The target was a DUF2237 domain-containing protein from Halobacteriales.

Target sequence: MTDEPDRNVYGTELRPCSAEPETGFLRDGHCRHLRRDPGRHEVCAVLTEEFLQFSKSQGNDLMTPQPELDFPGLEPGDRWCLCLPRWIEAREAGHAPRIVLEATHERVLDEIDPDTLREYEFDPRDESD

Starting nanobody, numbered sequentially like the target: QLQLVESGGGLVQPGGSLRLSCEASGFTFSEYDMGWYRQAPGKQRELVAFIDIDRHPVYADSVKGRFTISRDNAKNTVYLQMNSLRPEDTAIYYCATIYTEPPGLSITYIYWGKGTPVTVSS

The predicted pose of the binder on its target:
Amino acid sequence: MTDEPDRNVYGTELRPCSAEPETGFLRDGHCRHLRRDPGRHEVCAVLTEEFLQFSKSQGNDLMTPQPELDFPGLEPGDRWCLCLPRWIEAREAGHAPRIVLEATHERVLDEIDPDTLREYEFDPRDESD
Amino acid sequence: QLQLVESGGGLVQPGGSLRLSCEASGFTFSEYDMGWYRQAPGKQRELVAFIDIDRHPVYADSVKGRFTISRDNAKNTVYLQMNSLRPEDTAIYYCATIYTEPPGLSITYIYWGKGTPVTVSS
């Protein structure tokens, strides 16, 4: 079994994306790369109302709670490990949210240039913690 | 109906061992990824271990080297061998099946069992 640590787009240790709400393919707060994750939940995004409404219109409803799945529904300002194709879809439509780069997996670089990712970098000083 | 039934929990001394079992029914077990999660009082539920259909595991850092996840597709059962137990391992342990469908949805489907309590105390 390989035990390689996940790395972010900077090539350093992948930081947690969100513990509240608890995000990630494994619901462990991290936007990991996993061979059994065809959605590639690898982009740590800071959600906006604009993105949530757009993504819902495209079949990705992140706002409606799903109690059976322990999913509380997401709101603007929440961080979430988005499927890579969903982030790309939103960018192409002009609705992409900002990205927390230190919490975004390096494998997204297979599809997105680093300069493009930096254009969407989230500045943590724009949000109270 | 889909069911995940955990067993093997109990009271154990620090340094001891337990083996948890989860028997699955109501779906084609060999086609689904499986996991163990735990929740201590007042804490969020956290990943302990994950095993895919090819038996490739992922572990939480806090349990690496002490816990081993495995599966037996003939018995529709996933196991968690827990060695070198510590008081901080005290929690309710939940078996889970992890769905990856439908494609493009940014929510992972996780179906939870009822849980089995583990107490590590002397």

All structures and binding effects described here were predicted by computation; none was measured.

The first mutant changed the binder's isoleucine 110 to valine, at a CDR3 position resting against target Arg27. Predicted affinity was lower, and the starting design remained the incumbent. Valine still reached Arg27, but binder Ile98 lost contact with target Phe25, so the shorter side chain may have loosened the loop's fit.

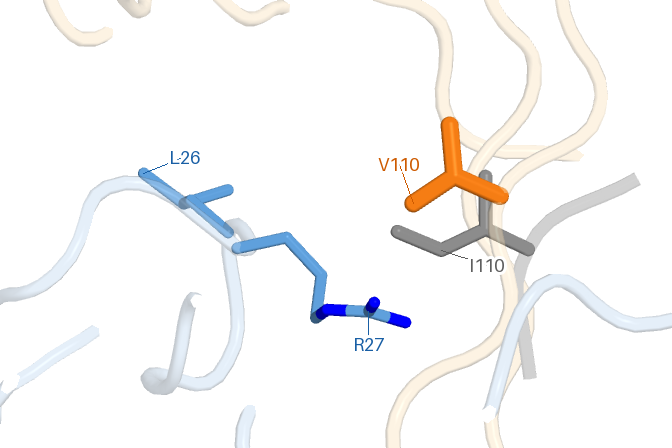
Isoleucine 110 to valine beside Leu26 and Arg27, with the old side chain gray, the new one orange and target residues blue. In every panel, a dashed line is a polar contact in that particular model; the discussion ignores those that don't recur across predictions.

The next combined phenylalanine 50 to aspartate in CDR2 with tyrosine 109 to serine in CDR3. The phenylalanine had lain against target Phe25 and Leu26, the tyrosine against Leu69. The pair was predicted to weaken binding greatly. No reliable bound structure emerged, so the loss of two aromatic surfaces was only a plausible explanation.

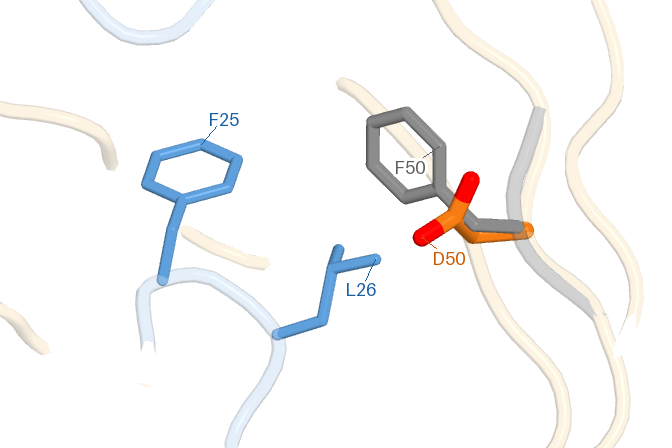
Phenylalanine 50 to aspartate, superimposed on the earlier design's pose near target Phe25 and Leu26.

Serine 106 to aspartate altered a CDR3 residue that hydrogen-bonded to target Asn60, Trp80 and Cys83 and touched Leu62 and Leu82. Predicted affinity was higher, and this mutant became the incumbent. Asp106 formed a salt bridge with target Arg86 and a backbone hydrogen bond to His41, suggesting that a short acidic side chain suited this site.

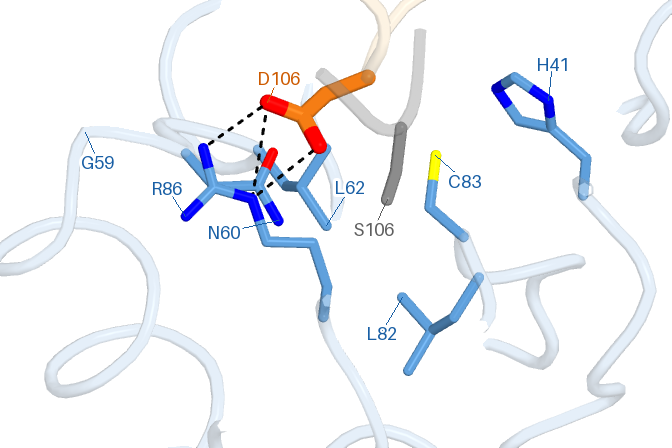
Serine 106 to aspartate among target His41, Asn60, Cys83 and Arg86.

Aspartate 52 to glutamate, in CDR2 against target Arg36, was paired with aspartate 106 to tyrosine, at the bridge to Arg86. Predicted affinity was much lower. Glu52 gained a salt bridge to target Arg35, while Tyr106 touched Gly39, Cys83 and Pro85. Replacing a small acid with a bulky ring may have outweighed these gains, although neither swap was isolated.

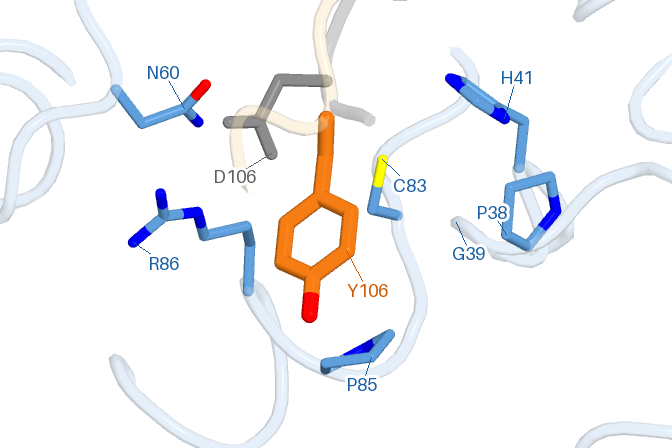
Aspartate 106 to tyrosine near target Gly39, Cys83, Pro85 and Arg86.

Two CDR3 swaps followed: glycine 104 to methionine, where there had been no stable contact, and tyrosine 109 to lysine, against target Leu69. Together they were predicted to strengthen binding, and both joined Asp106 in the incumbent. Met104 reached target Asn60 and Asp61, and Lys109 kept the Leu69 contact, presumably through its hydrocarbon stem. Either swap could have been responsible.

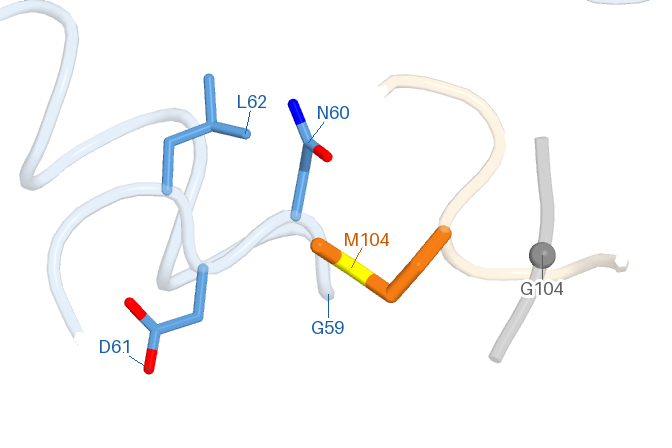
Glycine 104 to methionine beside target Asn60 and Asp61.

Aspartate 33 to threonine was tested with methionine 104 to phenylalanine. The CDR1 aspartate had formed a salt bridge with target Arg36, and the methionine had touched Asn60 and Asp61. This mutant had far lower predicted affinity. Thr33 only grazed target Arg36, and Phe104 scarcely reached Gly59, so losses at both sites probably contributed.

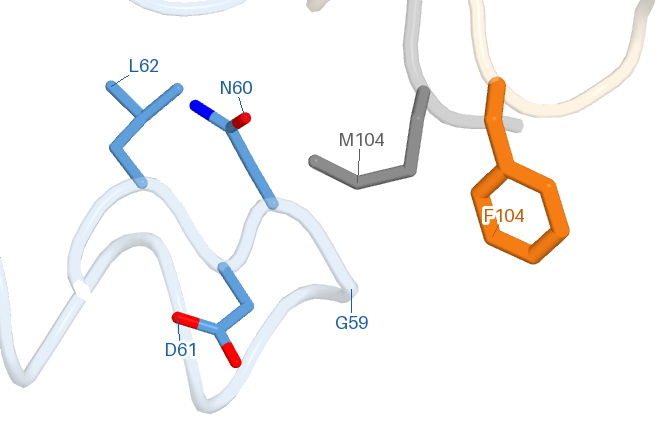
Methionine 104 to phenylalanine near target Gly59, Asn60 and Asp61.

Histidine 56 to tyrosine in CDR2 and threonine 100 to proline in CDR3 replaced residues touching target Thr2 and Phe25, respectively. The combination was predicted to weaken binding sharply. Tyr56 added a hydrogen bond to the target's Thr2 backbone, but Pro100 made no lasting contact. Proline restricts the backbone and may have reshaped CDR3, whose Leu105 also left target Pro38 and Gly39.

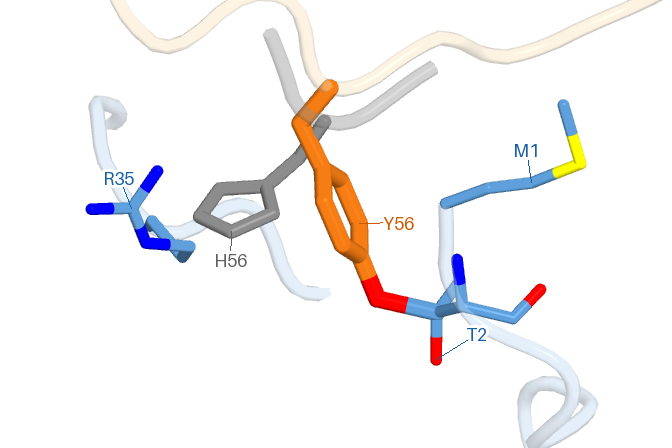
Histidine 56 to tyrosine with target Met1, Thr2 and Arg35.

Methionine 104 to phenylalanine, beside target Asn60 and Asp61, was next joined by aspartate 106 to tryptophan. In this incumbent the aspartate hydrogen-bonded to target His41, Asn60 and Cys83. Predicted affinity was lower. Trp106 lay against target Asn60 and Leu62 without those bonds, and Phe104 only brushed Gly59. Large rings seemed poor substitutes for the polar contacts.

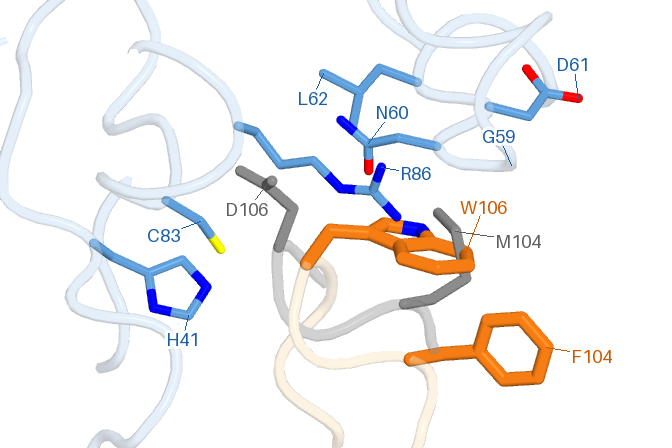
Aspartate 106 to tryptophan and methionine 104 to phenylalanine near target His41, Gly59, Asn60 and Leu62.

Aspartate 106 to threonine changed that same hydrogen-bonding residue alone. The swap was predicted to weaken binding substantially. Threonine retained the bonds to target His41 and Asn60 but lost the one to Cys83. Because the two residues are similar in size, the result pointed to the carboxylate's charge or geometry as important.

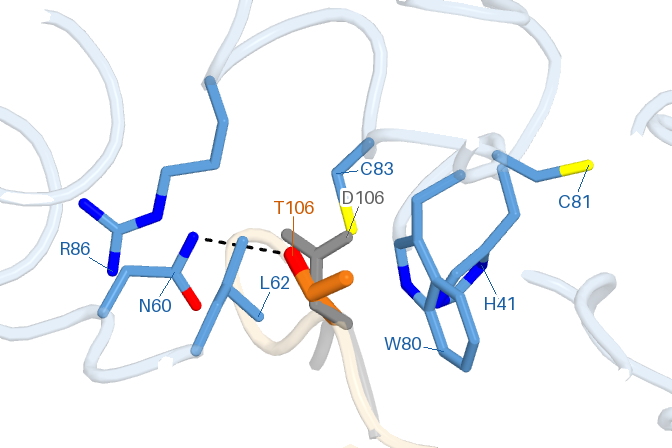
Aspartate 106 to threonine among target His41, Asn60, Cys83 and Arg86.

Within CDR2, phenylalanine 50 to leucine accompanied histidine 56 to tyrosine. The phenylalanine had covered target Phe25 and Leu26, and the histidine had met Thr2. A much lower affinity was predicted. Leu50 hardly reached target Leu26, while Tyr56 touched Met1. Poorer hydrophobic packing was a likely cause, although Tyr56 had appeared in another unfavorable pair and could not be excluded.

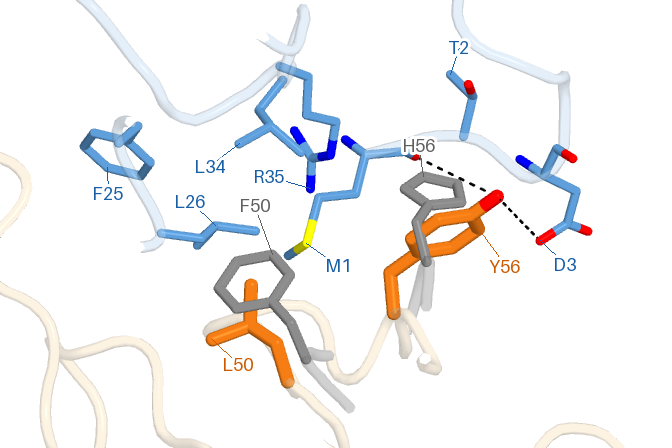
Histidine 56 to tyrosine and phenylalanine 50 to leucine with target Met1, Thr2, Phe25 and Leu26.

Another mutant carried histidine 56 to threonine, beside target Thr2, and aspartate 106 to methionine, at the hydrogen bonds to His41, Asn60 and Cys83. Its predicted affinity was lower than the incumbent's. Thr56 had no persistent partner, and of those bonds Met106 kept only the one from its backbone to target His41. Either loss might have mattered.

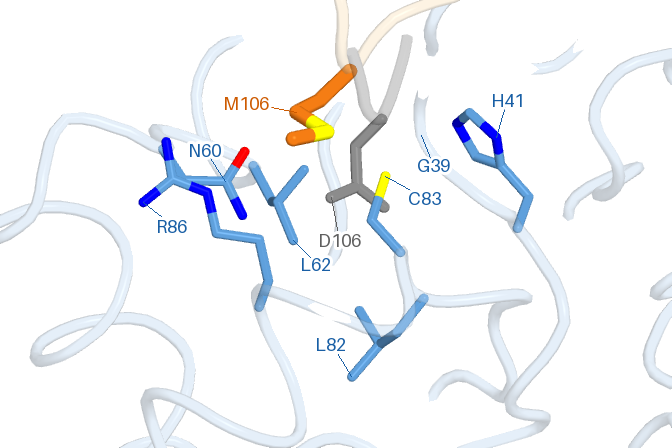
Aspartate 106 to methionine near target His41, Asn60 and Cys83.

Threonine 108 to arginine replaced a CDR3 residue that sat against target Phe25 and hydrogen-bonded to both Phe25 and Arg27. This single swap was predicted to weaken binding greatly. Arg108 preserved the Phe25 contacts but lost the bond to target Arg27 and placed a positive charge beside it, making repulsion and crowding the probable causes.

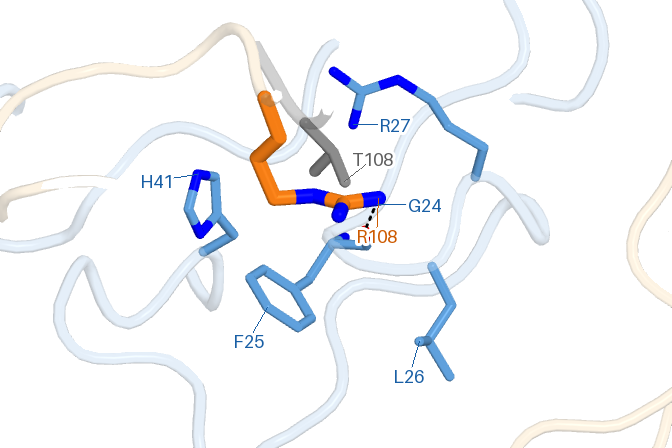
Threonine 108 to arginine beside target Phe25, Arg27 and His41.

Proline 57 to threonine was combined with lysine 109 to arginine. The CDR2 proline had only skimmed target Thr2 and Asp3, and the lysine had rested on Leu69. Predicted affinity was higher, so both swaps entered the incumbent. Thr57 hydrogen-bonded to target Asp3, Arg109 stayed on Leu69, and binder Asp106 again pressed against target Arg86. The new bond offered a plausible explanation, but the swaps were not tested separately.

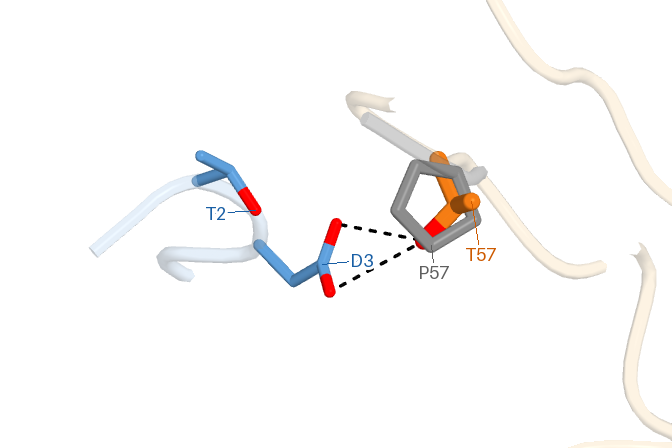
Proline 57 to threonine next to target Thr2 and Asp3.

Isoleucine 98 to leucine, in CDR3 against target Phe25, came with aspartate 106 to tyrosine, at the salt bridge to Arg86. The two were predicted to weaken binding markedly. Leu98 shifted to target Leu26, while Tyr106 touched Leu62 and could not supply the bridge. Lost charge pairing and altered packing may both have played a part.

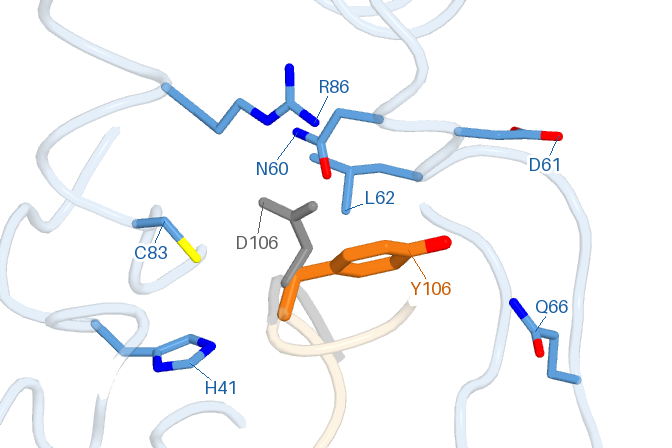
Aspartate 106 to tyrosine with target His41, Leu62 and Arg86.

Isoleucine 98 to arginine and tyrosine 99 to aspartate changed CDR3 neighbors, the first touching target Phe25 and the second lacking a regular partner. Predicted affinity was far lower. Arg98 still met target Phe25 and Asp99 remained unengaged, so these contacts did not explain the result. Contacts lost by binder Thr100 and Leu105 hinted at a disturbed loop.

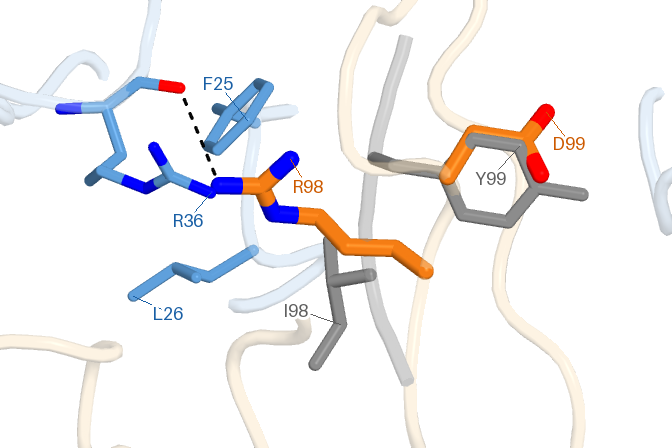
Isoleucine 98 to arginine and tyrosine 99 to aspartate near target Phe25, Leu26 and Arg36.

Isoleucine 53 to glutamate altered a CDR2 residue lying along target Arg36. The swap was predicted to weaken binding, even though Glu53 kept that contact and added a salt bridge. Binder Asp33 already paired with this arginine, and another acid may not have repaid the cost of shedding its water.

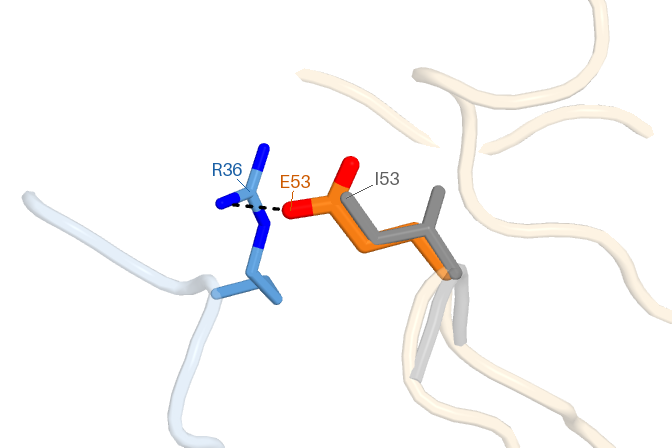
Isoleucine 53 to glutamate beside target Arg36.

Valine 58 to proline was paired with aspartate 106 to serine. The CDR2 valine had touched target Leu26 and Arg32, and the aspartate had bridged to Arg86. Predicted affinity was much lower, leaving the incumbent unchanged. Pro58 held no steady contact, and Ser106 resumed its starting hydrogen bonds without the salt bridge. Both losses plausibly contributed.

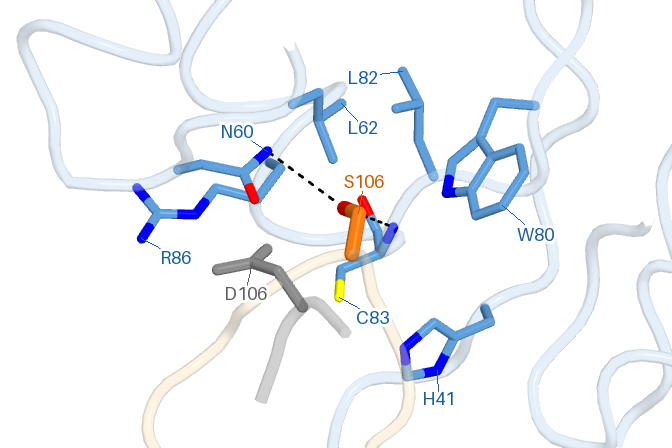
Aspartate 106 to serine among target Asn60, Trp80, Cys83 and Arg86.

The best design of the series therefore carried proline 57 to threonine, glycine 104 to methionine, serine 106 to aspartate and tyrosine 109 to arginine. Its interface was modelled with confidence, and its predicted affinity was far higher than that of the start.

Final sequence: QLQLVESGGGLVQPGGSLRLSCEASGFTFSEYDMGWYRQAPGKQRELVAFIDIDRHTVYADSVKGRFTISRDNAKNTVYLQMNSLRPEDTAIYYCATIYTEPPMLDITRIYWGKGTPVTVSS

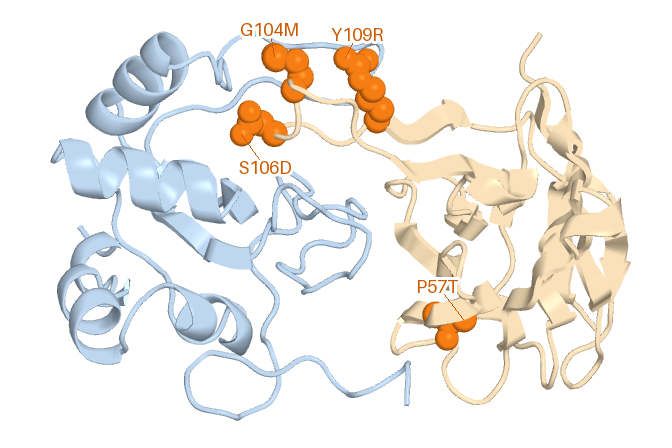
The whole final complex, with the target pale blue, the binder pale orange and side chains differing from the start as orange spheres.

The predictions most clearly favored aspartate at binder position 106, near target His41, Asn60, Cys83 and Arg86. It outranked serine and threonine in single swaps, and every mutant that removed it fared worse. Around target Phe25, Leu26 and Arg27, they favored a small polar Thr108 and a hydrophobic Ile110, with paired swaps also supporting an aromatic Phe50 and the retention of Val58, Ile98 and Thr100. Target Arg36 was best served by an acid at binder position 33 and hydrophobic packing from Ile53. A hydrogen-bonding Thr57, a flexible Met104 and a long basic residue at 109 were favored only in combination, and Met104 kept no steady contact in the final model. The predictions argued against positive charge at 108, an extra acid at 53 and a shorter side chain at 110. Less directly, they disfavored large rings at 104 or 106, charges at 98 and 99, and proline at 58 or 100.